# An antibody Fv against a GIY-YIG domain-containing protein

Target sequence: MSIEHCVYIIECSDGSLYTGYTNDLAKRLKMHEQGKGAKYTRGRGPLKLRFHQVFSTKQEAMQIEYRIKKLTRFQKQQIIAKQRVGDVIDIRE

Starting Fv, numbered sequentially along each chain: VH: QVQLQQSGPRLVRPSQTLSLTCAISGDSISSRGVSWNWIRQSPSRGLEWLGYTPDSGRVGNDYAVSVKSRITVNPDTSRNQFTLQLNSVTPEDTALYYCAREDHNSHFEYWGQGTLVTVSS VL: QSALTQPASVSGSPGQSITISCTGTSSDIGDDDRVSWYQQHPDKAPKVLLYYADFRPSGVSSRFSGSKSGNTASLTISGLQAEDQADYHCSSDAGEDPSVFGGGTKLTVL

This is the structural model for those sequences.
Amino acid sequence: MSIEHCVYIIECSDGSLYTGYTNDLAKRLKMHEQGKGAKYTRGRGPLKLRFHQVFSTKQEAMQIEYRIKKLTRFQKQQIIAKQRVGDVIDIRE
Amino acid sequence: QVQLQQSGPRLVRPSQTLSLTCAISGDSISSRGVSWNWIRQSPSRGLEWLGYTPDSGRVGNDYAVSVKSRITVNPDTSRNQFTLQLNSVTPEDTALYYCAREDHNSHFEYWGQGTLVTVSS
Amino acid sequence: QSALTQPASVSGSPGQSITISCTGTSSDIGDDDRVSWYQQHPDKAPKVLLYYADFRPSGVSSRFSGSKSGNTASLTISGLQAEDQADYHCSSDAGEDPSVFGGGTKLTVL
């Protein structure tokens, strides 16, 4: 059984962006919609998945999540745009 | 370096309002992806989360159910700080009060130094 | 009752390994990796050791490790040292409150 280590960005109803980590994206998104997700997203539905990327290790995913969380809204939007058009995303930078 | 500096009175009489302030340096109270919280600790209850600064557009539980009717947590963006007000205190509110920043929506990364508040006549 | 259950105390000798448990329900721990561990020395604020059940932030000794099985999260301290004598708290995002803490565990190093 393989574990998918996923970093994701969701957009809240007020346009704010939340970055998270999960090992089960479908379950985590369901929890967010049910108001059982992060404090930041509770009550800010409906939520929209804008970015996700799978990593082979939890350590790598957590390091990337940490870096993305520190980015500005504009920088996060650049990541979202690159994934939508199929560009290779290098978030290690 | 993020630092949280607490201030407020150490003694409050029953039925009065407990007011504490947490000043933030090295970060902004408006930072995204974090929340600004109050947590208290007593021998009988251990660590107890109380609440965080209310967020516009959010509906639901900004405050712990046990204190929801008596608590207010207010941000002050101009002074880069936030406050706790706990109304109608009793001796059971005697505790060591901490402010804390929650990071990654899973843990409290930075804590204030703590303020021991005694509620007695 | 969504409180997290920890043993009230544990003890060990220098160099040994000890494990502190934190048990909740499936909605507290079993279904989610959002468990954190804090170390608290006397008269000090808690300090995070682990979050997401087993992720160790930079600056925390590799002697601290975490795991989760079923509804129980565990903190393991290997190579026990005198400075490890402290209170240890687990927390999770559970129930109707965004965060809940266990009752705490006092570790004595003999």
């Amino acid at each position: 059984m393989s574990i998918e280590h996923c970093v994701y960005i969701i957009e809240c109803s007020d346009g704010s962006l939340y970055t998270g980590y999960t090992n089960d994206l479908a379950k985590r998104l369901k929890m967010h919609e049910q108001g059982k997700g992060a404090k930041y997203t509770r009550g800010r539905g409906p939520l929209k998945l804008r970015f996700h990327q799978v990593f082979s290790t939890k350590q790598e995913a957590m390091q990337i999540e940490y870096r993305i969380k520190k980015l500005t809204r504009f920088q996060k939007q650049q990541i979202i745009a690159k994934q939508r058009v199929g560009d290779v995303i290098d978030i290690r930078e | 370096q993020v630092q949280l500096q607490q201030s407020g009175p150490r003694l409050v009489r029953p039925s009065q309002t407990l007011s504490l302030t947490c000043a933030i340096s090295g970060d902004s109270i408006s930072s995204r992806g974090v929340s600004w919280n109050w947590i208290r600790q007593s021998p009988s209850r251990g660590l107890e989360w109380l609440g965080y600064t209310p967020d516009s557009g959010r509906v639901g539980n900004d405050y712990a159910v046990s204190v929801k009717s008596r608590i207010t947590v207010n941000p002050d963006t101009s002074r880069n700080q936030f406050t706790l007000q706990l109304n109608s205190v009793t001796p059971e509110d005697t505790a060591l009060y901490y402010c804390a920043r929650e990071d990654h929506n899973s843990h409290f990364e930075y804590w204030g130094q703590g303020t021991l508040v005694t509620v007695s006549s | 009752q969504s409180a997290l259950t920890q043993p009230a105390s544990v003890s060990g000798s220098p160099g040994q390994s000890i494990t502190i448990s934190c048990t909740g329900t499936s909605s507290d721990i079993g279904d989610d990796d959002r468990v954190s561990w804090y170390q608290q020395h006397p008269d000090k604020a808690p300090k995070v050791l682990l979050y997401y059940a087993d992720f160790r932030p930079s600056g925390v000794s590799s002697r601290f490790s975490g795991s989760k099985s079923g509804n129980t999260a565990s903190l393991t301290i290997s190579g026990l040292q005198a400075e490890d004598q402290a209170d240890y708290h687990c927390s999770s995002d559970a129930g109707e409150d965004p965060s809940v803490f266990g009752g705490g565990t006092k570790l004595t190093v003999l």

The structures and binding effects described here are computed predictions, not measurements.

## VH loops around target Y18 and K39

The first mutant carries VH N105W in CDR-H3, and its predicted affinity is lower than that of the starting baseline. The asparagine rests against target Y18, whereas with tryptophan the Fv cannot be placed reliably on the target. The indole may be too bulky for this spot.

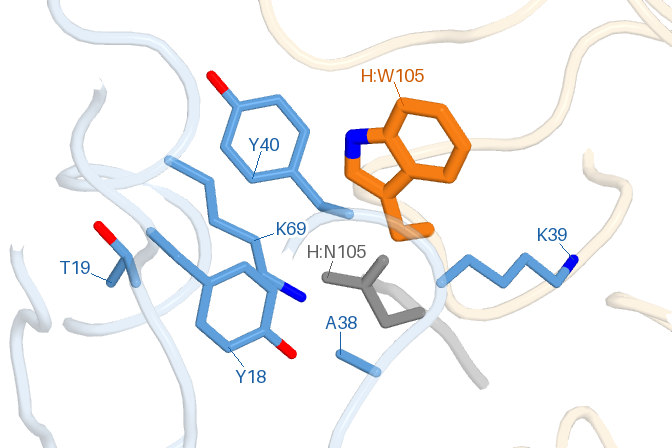
VH N105W near target Y18, A38 and K39, with the old side chain in gray, the new one in orange and target residues in blue. Throughout, dashed lines are the polar contacts of just the one model drawn; the description keeps to bonds found in a majority of the models.

VH G33K + VH N105D leaves predicted affinity about the same. In CDR-H1, where glycine has no lasting contact, the lysine lies along target K69 and K70 and hydrogen-bonds to the backbone from K69 to L71. The aspartate, close to asparagine in size, keeps the contact with target Y18 and adds A38. The extra contacts bring no net benefit, and neither substitution is kept.

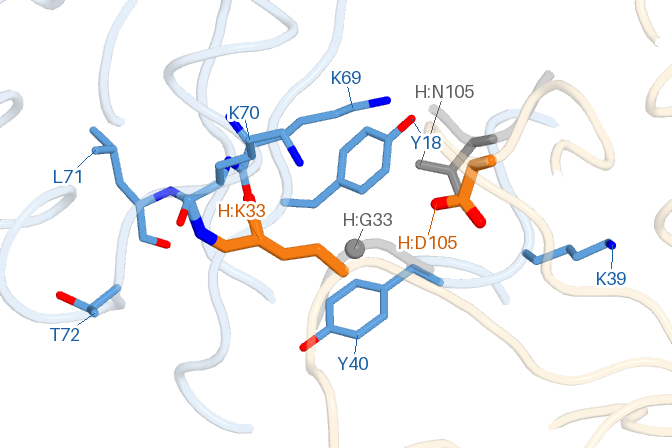
VH G33K + VH N105D with target Y18, K69, K70 and L71.

With VH R58K in CDR-H2, predicted affinity is essentially unchanged. Lysine preserves the arginine's hydrogen bond to the backbone of target K39. It also leans on target R44, where repulsion between the positive charges may offset the added packing. The baseline keeps arginine.

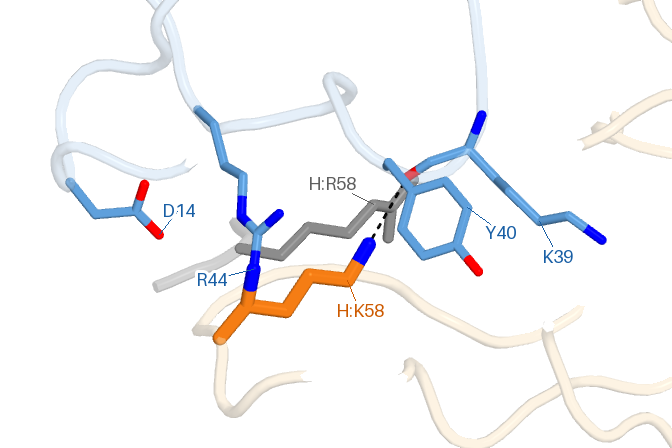
VH R58K near target K39 and R44, with the old binder laid onto the new pose.

VH Y52R + VH E102I is predicted to destabilize the complex. Both original residues engage target K39: the CDR-H2 tyrosine packs against it and hydrogen-bonds to its backbone, while the CDR-H3 glutamate forms a salt bridge with it. The mutant has no dependable binding geometry. A cation and a hydrocarbon side chain are plausibly poor partners for the lysine's amino group, but their effects cannot be separated.

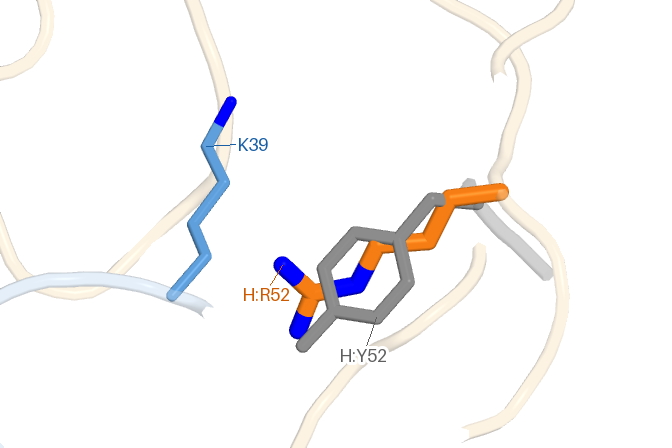
VH Y52R beside target K39.

## VL loops and the VH contacts near target R44 and K69

For VH G57W + VL Y52N, predicted affinity falls. The CDR-H2 glycine only grazes target R44, but the CDR-L2 tyrosine covers target Y21 and M62, hydrogen-bonds to E65 and uses its backbone to bond to K58. The mutant's placement is uncertain. Asparagine probably cannot fill the ring's space, although a tryptophan in place of glycine could also disturb CDR-H2.

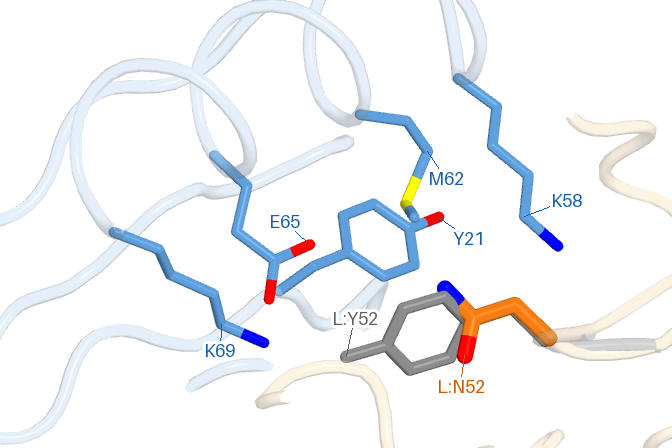
VL Y52N among target Y21, K58, M62 and E65, with the mutant laid onto the baseline pose.

VL Y51I + VL S99W makes little difference to predicted affinity. The framework isoleucine meets target Y66, where tyrosine has no consistent contact, while the CDR-L3 tryptophan gives up serine's hydrogen bond to target K39. The Fv also shifts: VH D103 gains a salt bridge to target K70, and VH H104 leaves target Y66 to touch K70 and bond to the K69 backbone. Gains and losses appear to cancel, and the baseline stands.

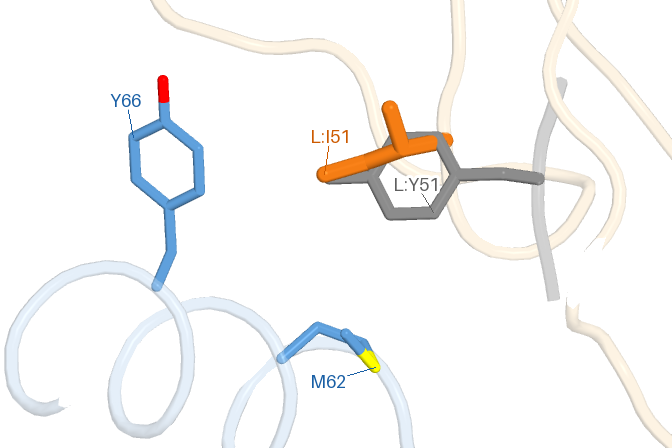
VL Y51I with target M62 and Y66.

The CDR-L1 pair VL D31E + VL D33P lowers predicted affinity. In the baseline, VL D31 hardly reaches target K27, and VL D33 hydrogen-bonds to target N23. Proline cannot make that side-chain bond and may bend the loop. This remains an inference, since the mutant yields no trustworthy complex and both residues change together.

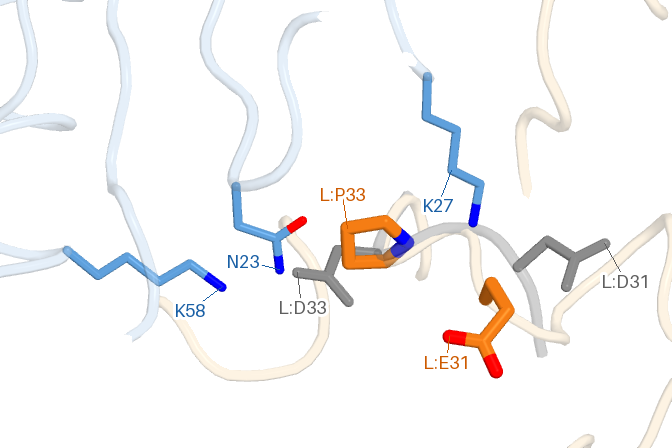
VL D31E + VL D33P near target N23, K27 and K58, with the mutant laid onto the baseline pose.

VH R58Q + VL D31K is predicted to be roughly neutral. Glutamine trades the hydrogen bond to the target K39 backbone for packing against R44. The new VL lysine touches target M31, and its backbone bonds to target K27. This stretch of target helix is thus within reach of CDR-L1, though the pair is not carried forward.

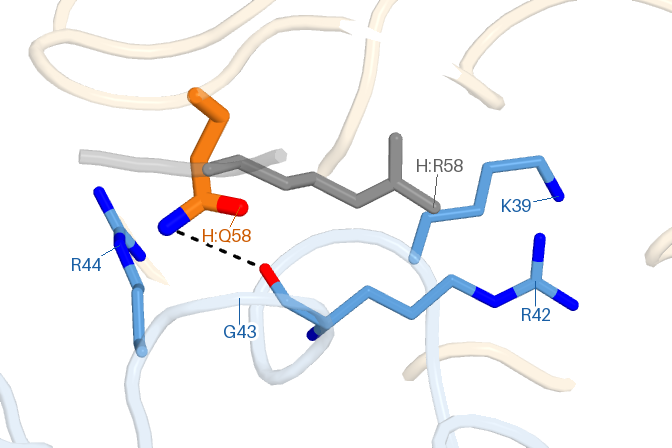
VH R58Q with target K39, R42, G43 and R44.

After VL P98Q in CDR-L3, predicted affinity holds about level. Proline sits against target K39, whereas glutamine finds no steady partner. As the Fv shifts, VH D62 gains a salt bridge to target R42 and VL D32 a hydrogen bond to target T22, but VH H104 loses its packing with target Y66 and its backbone bond to K69. The exchange seems even, and proline stays.

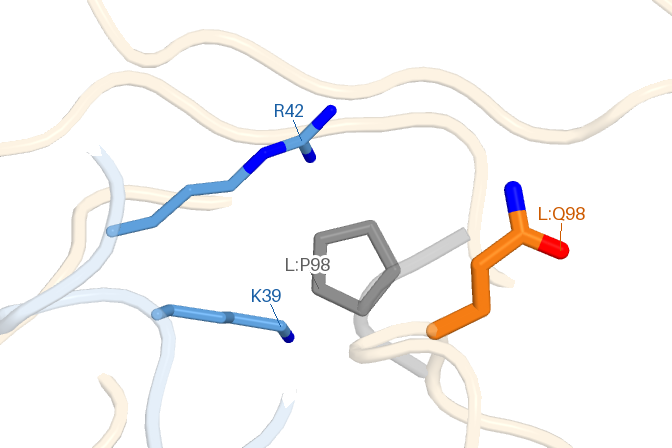
VL P98Q near target K39 and R42.

VH H104V in CDR-H3 has no clear effect on predicted affinity. Valine still packs against target K69 and bonds to it through the backbone, losing only the contact with target Y66. The histidine ring therefore looks dispensable in this baseline, but replacing it offers no advantage and it is retained.

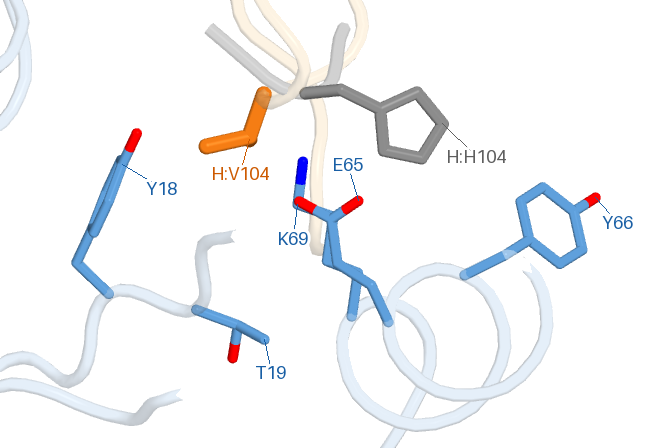
VH H104V with target Y18, Y66 and K69.

## The target helices and the surface around Y21 and Y40

With VH P54L + VL D31W, predicted affinity rises, and the mutant becomes the baseline. In CDR-H2, leucine reaches target Y40, where proline has no stable contact. In CDR-L1, tryptophan turns a marginal contact into packing across target K27, R28 and M31, with a backbone hydrogen bond to K27. The Fv also moves, and VH N105 bonds to the target K39 backbone.

Methionine and the long stems of lysine and arginine offer a nonpolar surface that should suit an indole, much as a tyrosine ring suits leucine. Either substitution, or both, could account for the gain.

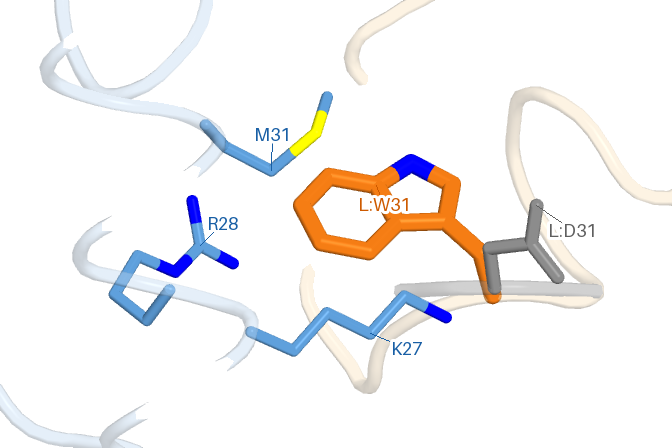
VL D31W with target K27, R28 and M31.

Adding VL F55Y in CDR-L2 is predicted to stabilize the complex, and it is carried forward. Both rings lie against target M62 and the hydroxyl has no evident partner, so the local contacts do not explain the gain. Elsewhere, VH V59 now touches target G43 and VL R34 bonds to the target G37 backbone, while VL W31 loses contact with target R28.

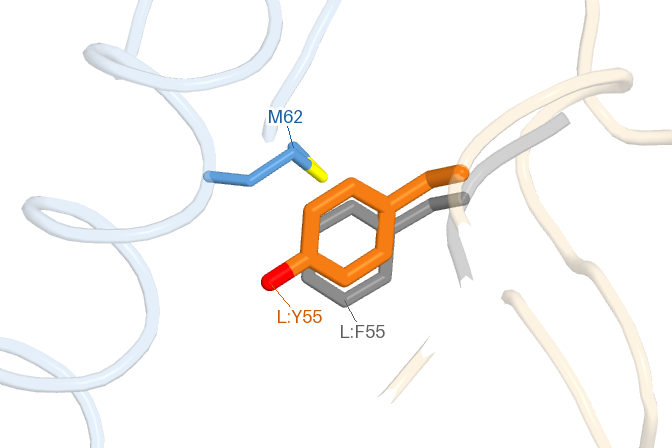
VL F55Y beside target M62.

VH E102Q + VL R34Q gives a higher predicted affinity, and both substitutions join the baseline. VH Q102 holds target K39 by a hydrogen bond in place of a salt bridge. In CDR-L1, the old arginine bonds to the target G37 backbone but presses against the like-charged R28; glutamine instead bonds to the backbone of target Y21.

Nearby, VL W31 gains packing with target D24 and R28 but loses its backbone bond to K27, and VL D32 bonds to target T22. VL P98 comes away from target K39. Relief of repulsion at target R28 is a plausible cause of the gain, although neither glutamine is tested alone.

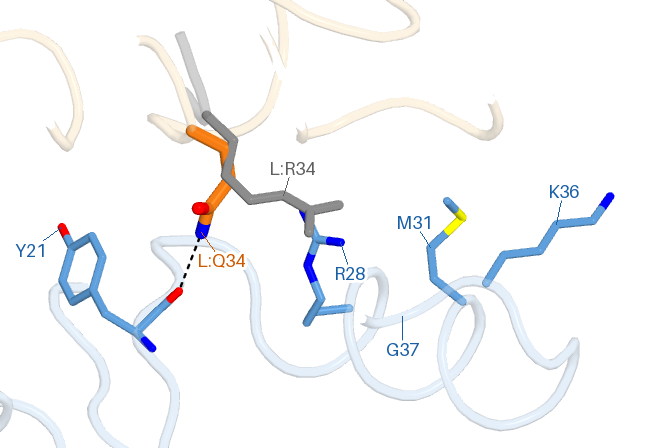
VL R34Q with target Y21, R28 and G37.

## VH side chains facing target K39, Y40 and K69

VH Y52S + VH Q102D makes predicted affinity fall sharply. Serine scarcely reaches target K39, losing the tyrosine's packing and its bond to the lysine backbone, while aspartate restores a salt bridge there. VL P98 regains contact with target K39, but VH S35 loses it. The salt bridge from VH D103 to target K69 and the contact of VL W31 with target D24 also go. Charge pairing apparently cannot make up for these losses. Both mutants lacking VH Y52 fare worse, though each also changes VH position 102.

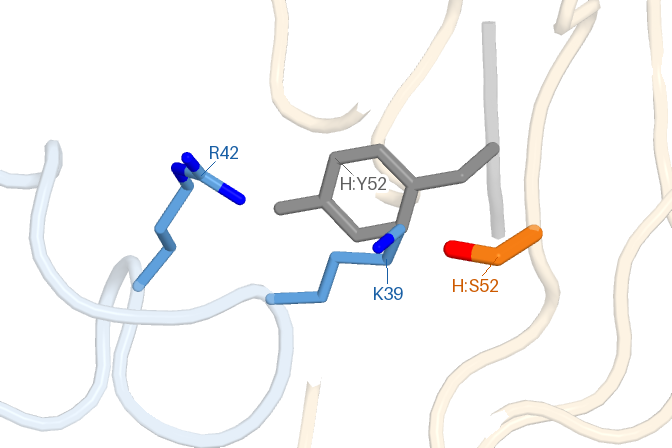
VH Y52S near target K39 and R42.

For VH N37G + VH L54P, predicted affinity is far lower. The pair removes the CDR-H1 asparagine that hydrogen-bonds to target K39 and the leucine that contacts target Y40, and no reliable bound arrangement emerges. Earlier baselines accommodate VH P54, which hints that losing the asparagine matters, but its share is not isolated.

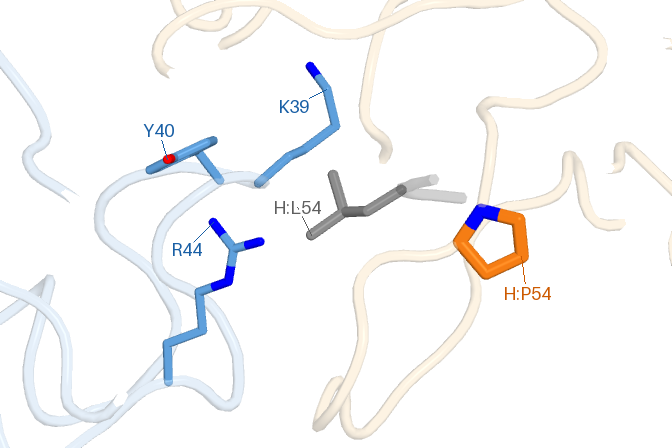
VH L54P with target K39, Y40 and R44.

VH S35D + VH H104G is predicted to destabilize the complex greatly. The CDR-H1 aspartate packs against target K39 as serine does, without forming a salt bridge. In this baseline, the histidine contacts target Y18 and K69 and bonds to Y18 through its backbone; glycine only brushes them. VH D103 exchanges its salt bridge to target K69 for a backbone hydrogen bond, and VL P98 leaves target R42. Since valine is tolerated in an earlier baseline, CDR-H3 may need some bulk or stiffness here, though the aspartate could also carry a cost.

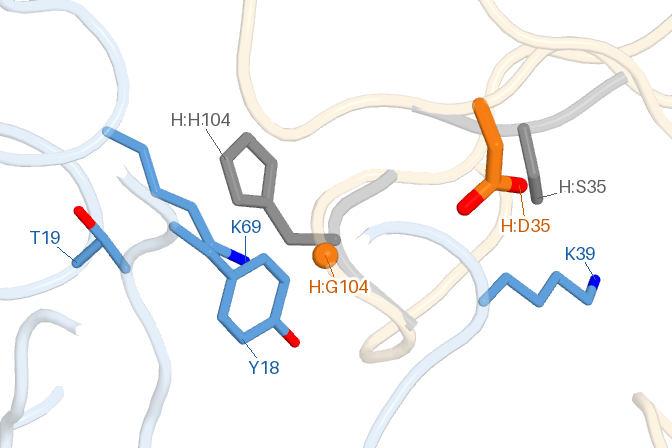
VH S35D + VH H104G with target Y18, K39 and K69.

## The whole interface

The best design is VH P54L + VH E102Q + VL D31W + VL R34Q + VL F55Y. Its predicted affinity is far higher than that of the starting Fv, and its interface is modelled with moderate confidence.

Final Fv: VH: QVQLQQSGPRLVRPSQTLSLTCAISGDSISSRGVSWNWIRQSPSRGLEWLGYTLDSGRVGNDYAVSVKSRITVNPDTSRNQFTLQLNSVTPEDTALYYCARQDHNSHFEYWGQGTLVTVSS VL: QSALTQPASVSGSPGQSITISCTGTSSDIGWDDQVSWYQQHPDKAPKVLLYYADYRPSGVSSRFSGSKSGNTASLTISGLQAEDQADYHCSSDAGEDPSVFGGGTKLTVL

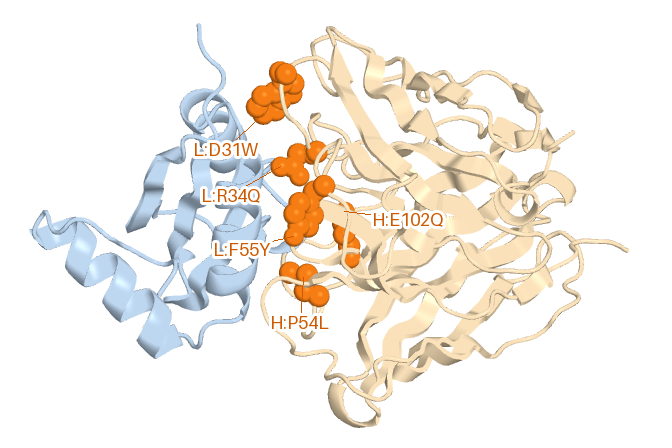
The final complex, with the target in pale blue, the Fv in pale orange and side chains that differ from the start as orange spheres.

The predictions favor enclosing target K39 with both aromatic and polar groups. VH W49 and VH Y52 supply rings, VH N37, VH Q102 and VL S99 supply hydrogen bonds, and VL D93 supplies a countercharge. They also favor nonpolar or aromatic side chains on the surrounding patches: VH L54 at target Y40, VL W31 across target K27, R28 and M31, and VL Y52 and VL Y55 at target M62.

This face of the target is rich in basic residues. VL D32 pairs with target R28, VL D33 and VL D54 with K58, VL E96 with K36, VH D62 with R42, and VH D103 with K69. Even so, an added salt bridge does not guarantee higher predicted affinity, and neutral glutamines at VH 102 and VL 34 are favored as a pair.

The predictions argue against tryptophan at VH 105. With less certainty, because the evidence comes from paired substitutions, they also disfavor a positive charge at VL 34, replacing Y52 in either chain, proline at VL 33, and glycine at VH 37 or VH 104.